# Editing a minibinder against ribosomal protein bS18

The target was the bacterial small ribosomal subunit protein bS18.

Target sequence: MNKKSGRDSGLAMPKRRKSDPLVAAKIEFVDYKDVNLLRKFLSESGKILPARITGTSRTNQRMITKAIKRARAIGLLPFSGNS

Starting minibinder: SMSKEERRRRVEALLRKVAHYLIQAAEAKSDKERRAALKKAQKFLDKLGGINVPEVKREVAKRLKNVYRVYKDDADPIFLDFVQRQIEIFEQ

In silico complex, binder last:
Amino acid sequence: MNKKSGRDSGLAMPKRRKSDPLVAAKIEFVDYKDVNLLRKFLSESGKILPARITGTSRTNQRMITKAIKRARAIGLLPFSGNS
Amino acid sequence: SMSKEERRRRVEALLRKVAHYLIQAAEAKSDKERRAALKKAQKFLDKLGGINVPEVKREVAKRLKNVYRVYKDDADPIFLDFVQRQIEIFEQ
């Protein structure tokens, strides 16, 4: 199969849907005690929102998830509506 | 004398130390690190146990259950056993 010329009708290069909230705030390390920040990454039921919903990069999503788990362990954030 | 608010602040400071070392133990990469962190967590749990107030015991047990729930699928069995034993102590 040959390549074609032809990115002619391509869409504009995909952008991140939203700016990564941590990058926009210039946050390099997430403090798991910063409940106001962490709540932005939880649903109403307390589930961790997917990265595509929040615009969070893969690396920052891992950091946020770890911080939320630590906050749950210390009792600062709820668990999801299931156990 | 220690007021309820002063006791509450002391309990919270101790719980922060316990959480710090339990998180460290749960996420430790070696047995040596894990045991050292648990030994430190034990010191602060002993201080909480010495307060011997039912409200404090319930709060400690609740926090320990949160820790167990967060780490039950990932942490080493030695860590999970430690946390379960502490829950039992504070729930007696």

All structures and outcomes here were computed, with the interface judged from predictions rather than measurements.

## N66R

For the binder carrying N66R, predicted association with the target was on par with the running best, still the starting design. This edit lengthened a side chain in the binder's third helix and added a positive charge. Neither version docked convincingly, so there were no reliable contacts to compare, and the edit was set aside.

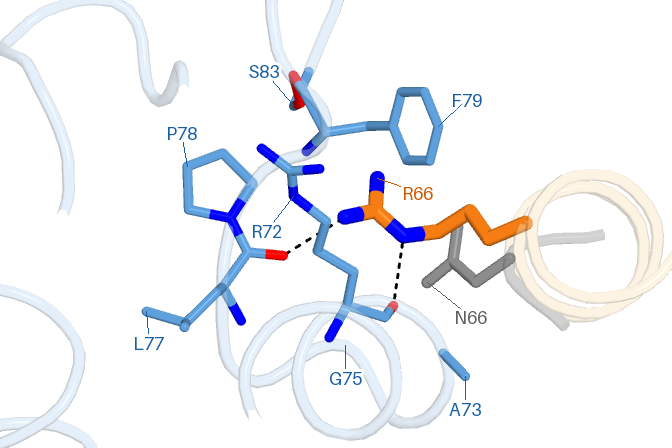
N66R near target Arg72, Ala73 and Phe79, with the old side chain gray, the new one orange and target residues blue. The close-ups each come from a single predicted structure, whose polar contacts are dashed; some don't hold up in repeat predictions, and the text doesn't count them.

## R69E

The R69E mutant was expected to bind less avidly than the running best. It reversed a charge in helix 3, but with both poses uncertain, no particular contact could be blamed. The binder kept Arg69.

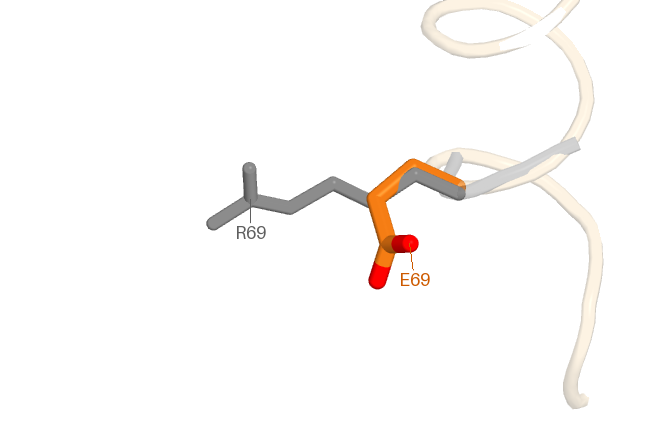
R69E, with the old binder laid onto the new pose and no target residue close enough to draw.

## V67G, Y71V and D74S

All told, the V67G/Y71V/D74S variant was predicted to bind more weakly. It trimmed two side chains in helix 3 and removed a charge from the following loop. Glycine tends to destabilize helices, but the docking stayed unresolved and the edits could not be judged separately. None was kept.

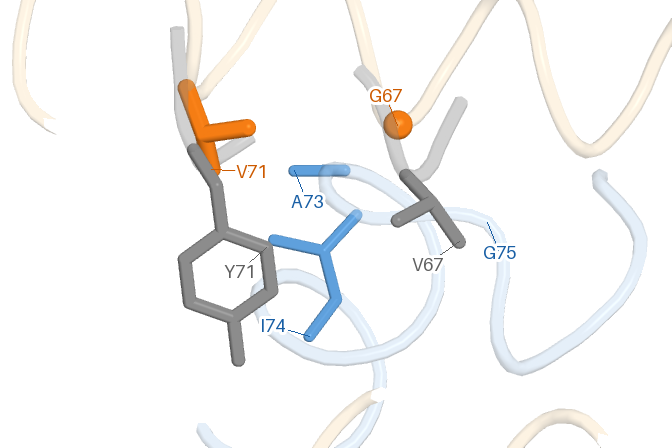
V67G and Y71V near target Ala73, Ile74 and Gly75, with the old binder laid onto the new pose.

## R69Q

With R69Q, modelled association was disfavored relative to the running best. Glutamine is polar but shorter than arginine and uncharged. Again no trustworthy pose explained the loss, and the binder's Arg69 stayed.

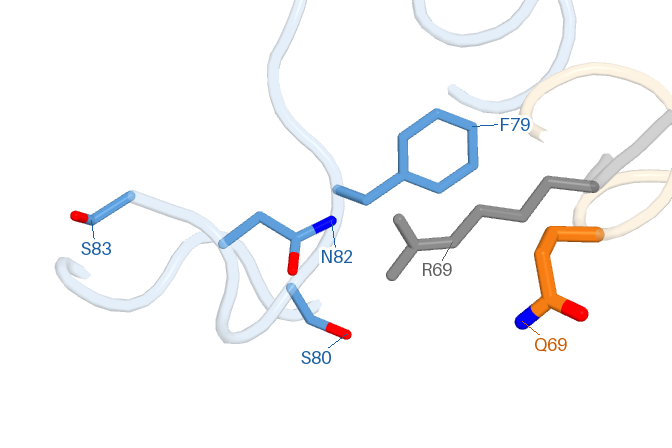
R69Q near target Phe79, Ser80, Asn82 and Ser83.

## R63E, V67Y and Y71I

The R63E/V67Y/Y71I mutant was expected to hold the target less avidly than the running best. It reversed a charge, added an aromatic ring and removed another, all along helix 3. Its placement remained uncertain, leaving the cause open, and the set was dropped.

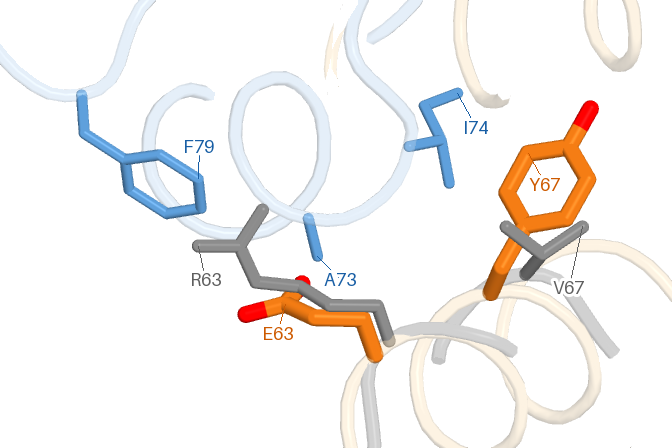
V67Y and R63E near target Ala73, Ile74 and Phe79, with the old binder laid onto the new pose.

## V70N

Overall, the V70N variant was computed to bind more weakly. A polar amide replaced a small hydrophobic side chain in helix 3, perhaps costing some nonpolar packing, though neither model was certain enough to show it. The binder retained Val70.

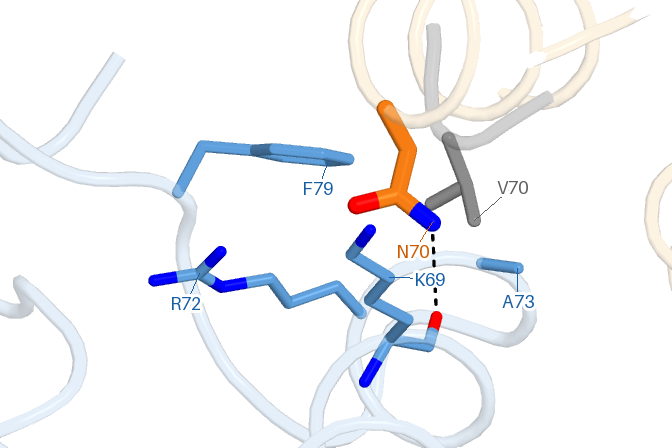
V70N near target Lys69, Arg72, Ala73 and Phe79.

## V67F

For the binder carrying V67F, predicted association was favored over the running best. A well-defined pose now emerged, with the new ring in helix 3 resting against target Ala73 and Ile74. Phenylalanine reaches farther than valine and probably covered this hydrophobic stretch of target helix well enough to anchor the binder. This mutant became the running best.

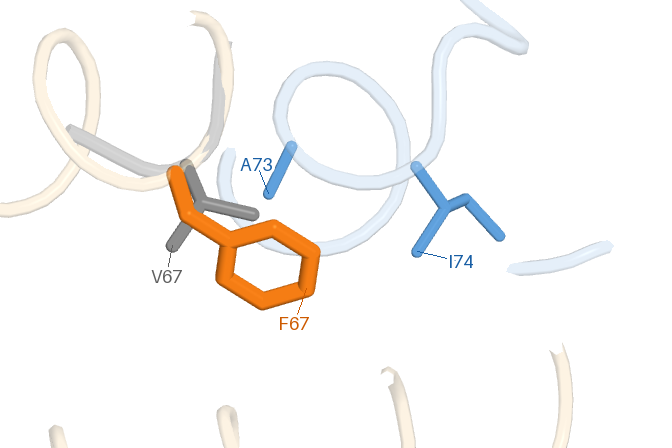
V67F near target Ala73 and Ile74.

## R69L

The R69L mutant was expected to bind less avidly than the running best. The binder's Arg69 had lain against Phe79 in a target loop, and with leucine the docking became uncertain. Arginine's long chain and flat, charged tip suit an aromatic neighbor, which might explain why glutamate, glutamine and leucine all fell short. The edit was discarded.

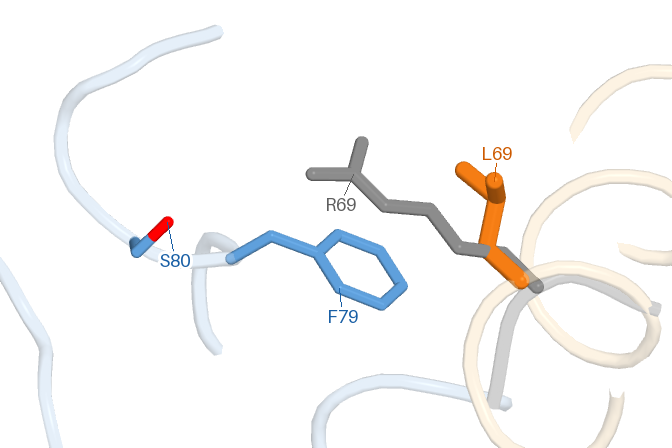
R69L near target Phe79 and Ser80.

## V70E

On balance, the V70E variant was predicted to bind far more weakly. The binder's Val70 had nestled among target Lys69, Arg72, Ala73 and Phe79, and glutamate left no dependable pose. Despite the positive charges nearby, this site probably presented a nonpolar surface, including the carbon stems of lysine and arginine. That would also fit the loss with asparagine. Valine stayed.

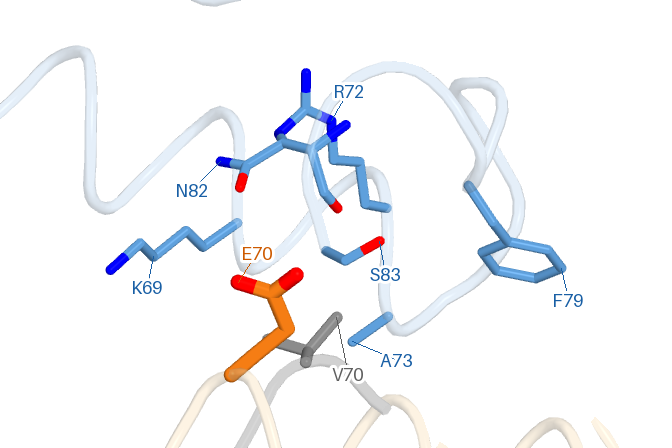
V70E near target Lys69, Arg72, Ala73 and Phe79.

## E27Q

With E27Q, computed association was strongly disfavored relative to the running best. Glu27, in the binder's first helix, had formed a salt bridge with target Arg70. Glutamine has nearly the same shape but no charge, and the model no longer settled on a pose. The charge thus appeared important, and Glu27 was retained.

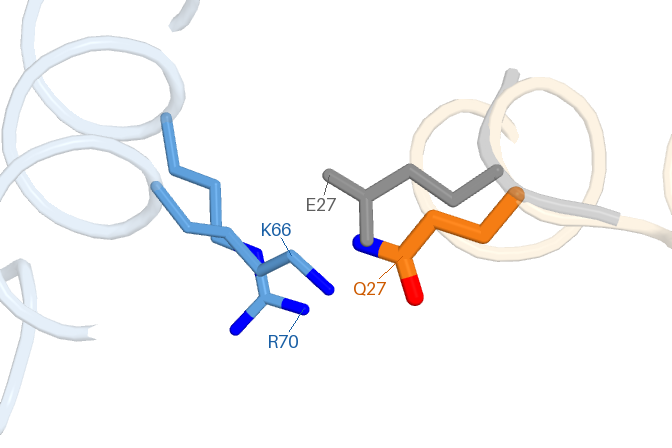
E27Q near target Lys66 and Arg70, with the variant laid onto the earlier design's pose.

## F67Y, V70D and D74Q

The F67Y/V70D/D74Q mutant was expected to bind much less avidly than the running best. It added a hydroxyl to the ring touching target Ala73 and Ile74, put a charge in place of the binder's well-packed Val70, and neutralized binder Asp74, which had paired with target Lys69. Any of these could have unsettled the pose, which became unreliable. All were dropped.

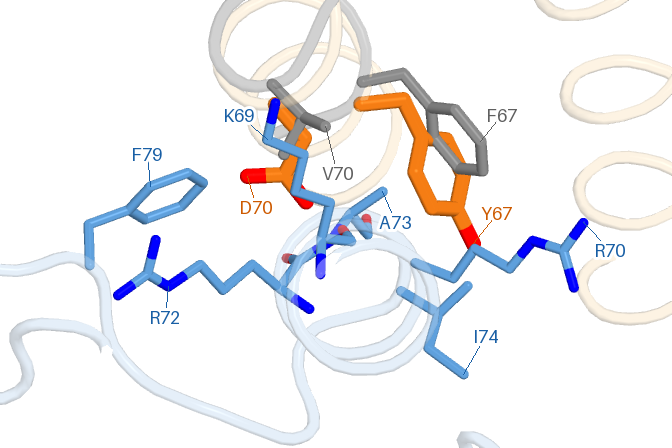
V70D and F67Y near target Lys69, Ala73, Ile74 and Phe79, with the variant laid onto the earlier design's pose.

## I23L

All told, the I23L variant was predicted to bind about as well as the running best. Ile23, in binder helix 1, had touched target Tyr32 and Arg70, while leucine met only Arg70. Losing the tyrosine contact apparently mattered little between these equally sized side chains. The edit was not adopted.

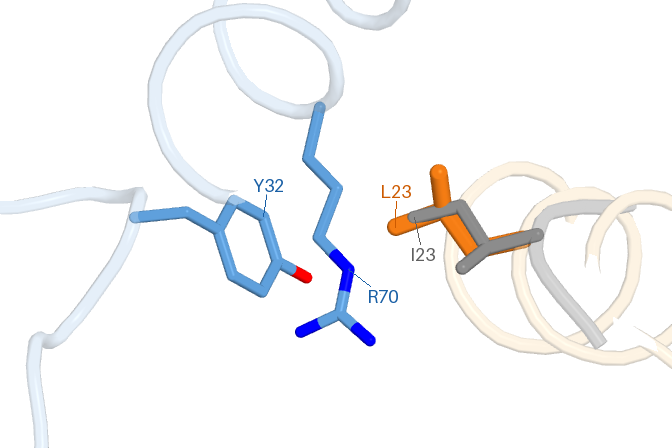
I23L near target Tyr32 and Arg70.

## E27D

For the binder carrying E27D, modelled association was less favorable than for the running best. Aspartate kept the negative charge but was one carbon shorter, and the pose became doubtful. Together with E27Q, this suggested that the bridge to target Arg70 needed both charge and reach. Glutamate stayed.

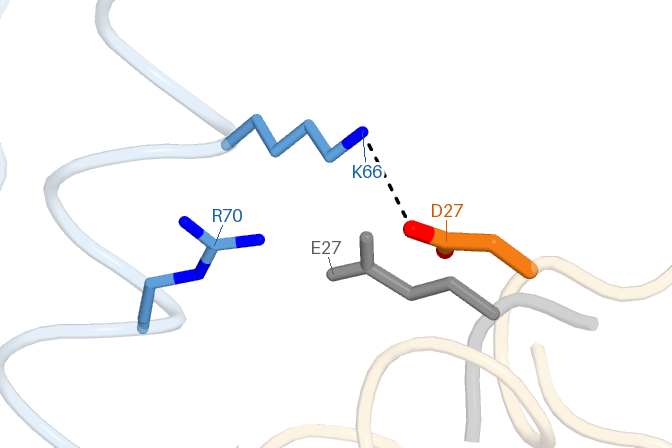
E27D near target Lys66 and Arg70.

## I23F

The I23F mutant was expected to bind far more avidly than the running best. Phenylalanine kept isoleucine's contacts with target Tyr32 and Arg70 and also reached target Ile74. The larger ring plausibly filled space that isoleucine and leucine left open, joining binder Phe67 on the same hydrophobic patch. This became the running best.

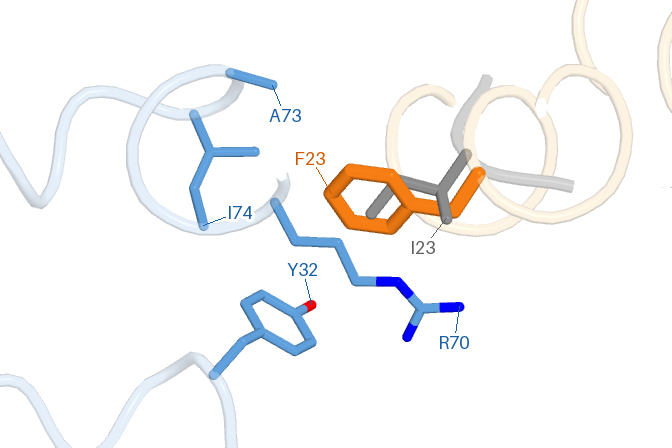
I23F near target Tyr32, Arg70, Ala73 and Ile74.

## N66D, R69S and Y71E

Taken together, N66D, R69S and Y71E gave far weaker predicted binding. The binder's Asn66 had packed against target Ala73 and Phe79, whereas aspartate only grazed Ala73. Serine gave up binder Arg69's contact with Phe79. Binder Tyr71 had merely brushed target Arg70, and its glutamate replacement formed salt bridges with target Lys66 and Arg70.

The pose also shifted. Binder Glu27 lost its packing and salt bridge with target Lys66, and binder Arg63 left target Ile74. In exchange, binder Asp74 paired with target Lys66, while binder Ala19 and Glu27 packed against target Ile74 and Arg70, respectively. The new contacts seemingly could not repay those lost, though no single edit could be blamed. None was kept.

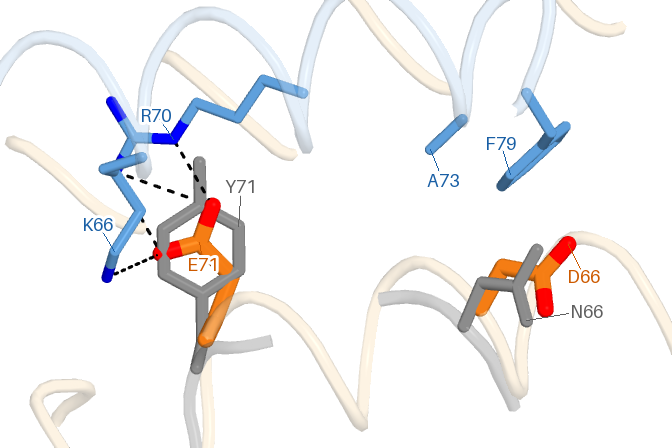
N66D and Y71E near target Lys66, Arg70, Ala73 and Phe79, with the old binder laid onto the new pose.

## N66S, F67L and R69L

With N66S, F67L and R69L, predicted association was heavily disfavored relative to the running best. Three helix 3 side chains that had covered target Ala73, Ile74 and Phe79 all shrank, and no credible pose remained. R69L had already hurt alone, but each edit's share here was unknown. The set was dropped.

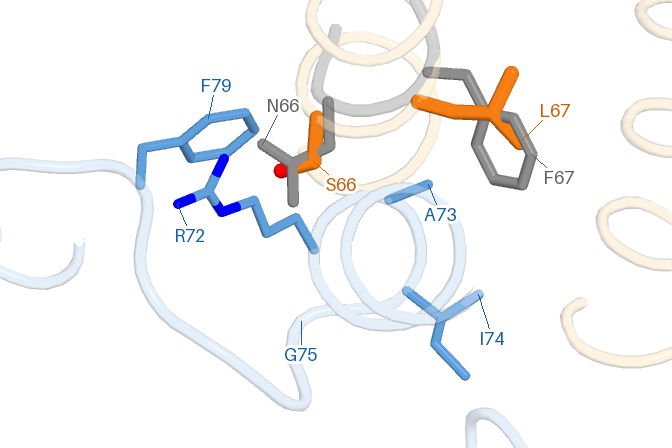
N66S and F67L near target Ala73, Ile74 and Phe79, with the variant laid onto the earlier design's pose.

## Q84E

The Q84E mutant was expected to bind about as avidly as the running best. Neither side chain at this position in binder helix 4 made lasting contact with the target, so the added charge presumably had nothing to engage. The running best was unchanged.

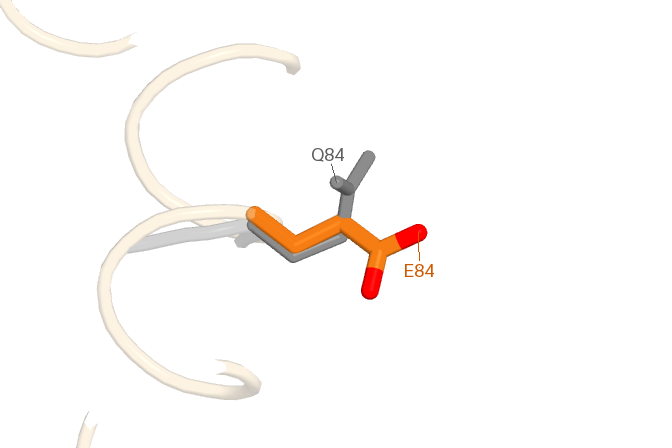
Q84E, with no target residue close enough to draw.

## A19S, N66R and D81E

Overall, the A19S/N66R/D81E variant was predicted to bind more strongly. The binder's new Arg66 kept asparagine's packing on target Ala73 and Phe79, reached target Gly75, and donated a hydrogen bond to the backbone of target Arg72. Binder residue 19, in helix 1, only skimmed target Ile74 before and after, and residue 81, in helix 4, had no steady contact either way.

The contacts made the long arginine the likeliest contributor. However, N66R alone had made little difference in the starting design, and it was never isolated in this one. All three edits were carried into the new running best.

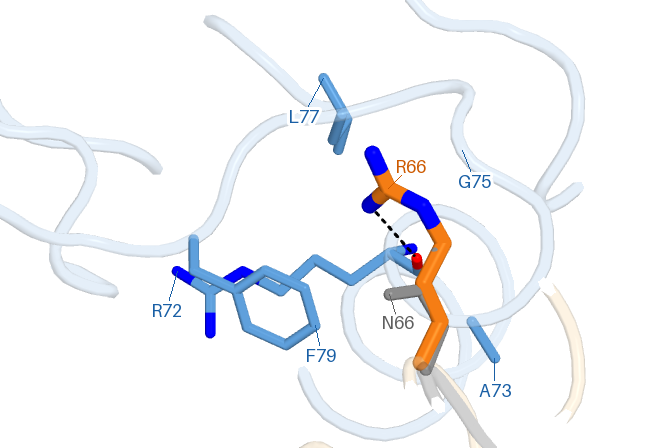
N66R near target Arg72, Ala73, Gly75 and Phe79.

## R63N

For the binder carrying R63N, computed association was disfavored relative to the running best. Arg63, in binder helix 3, had packed against target Ile74, while the shorter asparagine made only glancing contact with target Ala73. Binder Arg66 gained a hydrogen bond to the Ala73 backbone, but this apparently did not offset the lost packing. Arg63 stayed.

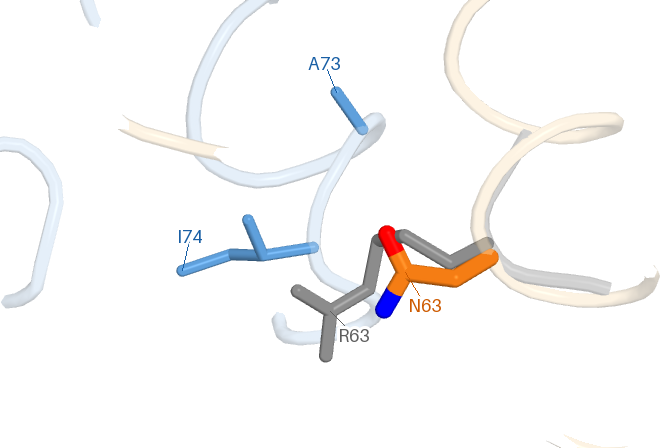
R63N near target Ala73 and Ile74.

## What bS18 wants from a binder

The best design overall carried A19S, I23F, N66R, V67F and D81E. It had a confidently modelled interface and was predicted to bind far better than the start.

Final sequence: SMSKEERRRRVEALLRKVSHYLFQAAEAKSDKERRAALKKAQKFLDKLGGINVPEVKREVAKRLKRFYRVYKDDADPIFLEFVQRQIEIFEQ

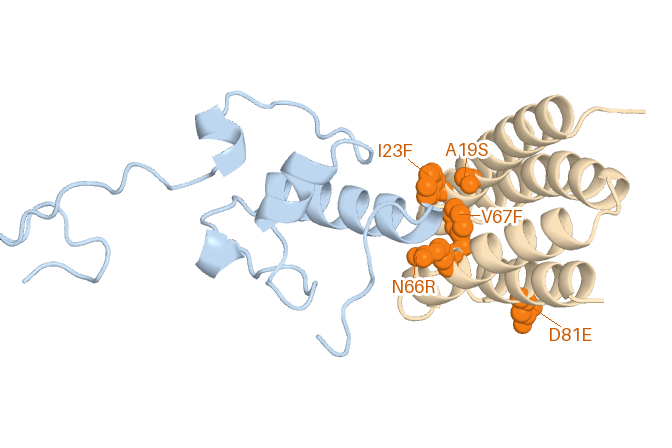
The final complex, with the target pale blue, the binder pale orange and side chains that differ from the start as orange spheres.

The predictions favored covering the target's Ala73 and Ile74 with nonpolar surface from binder helices 1 and 3. Phenylalanine suited binder positions 23 and 67, with Phe23 also meeting target Tyr32 and Arg70. Binder position 70 was best left as a small hydrophobic valine, packed among target Lys69, Arg72, Ala73 and Phe79.

Around this core, the models favored long side chains. Binder Arg63 lay against target Ile74 and binder Arg69 against target Phe79, while binder Arg66, with less direct evidence, added packing and a backbone hydrogen bond. Binder position 27 called for glutamate, which bridged to target Lys66 and Arg70. Binder Asp74 paired with target Lys69, though it was never tested alone.

The predictions argued against polar or charged residues at binder position 70, shortening or neutralizing Glu27, and trading the binder's Arg63 or Arg69 for shorter side chains. Although the target is rich in positive charge, adding acidic residues was no shortcut, and none of those changes helped on its own.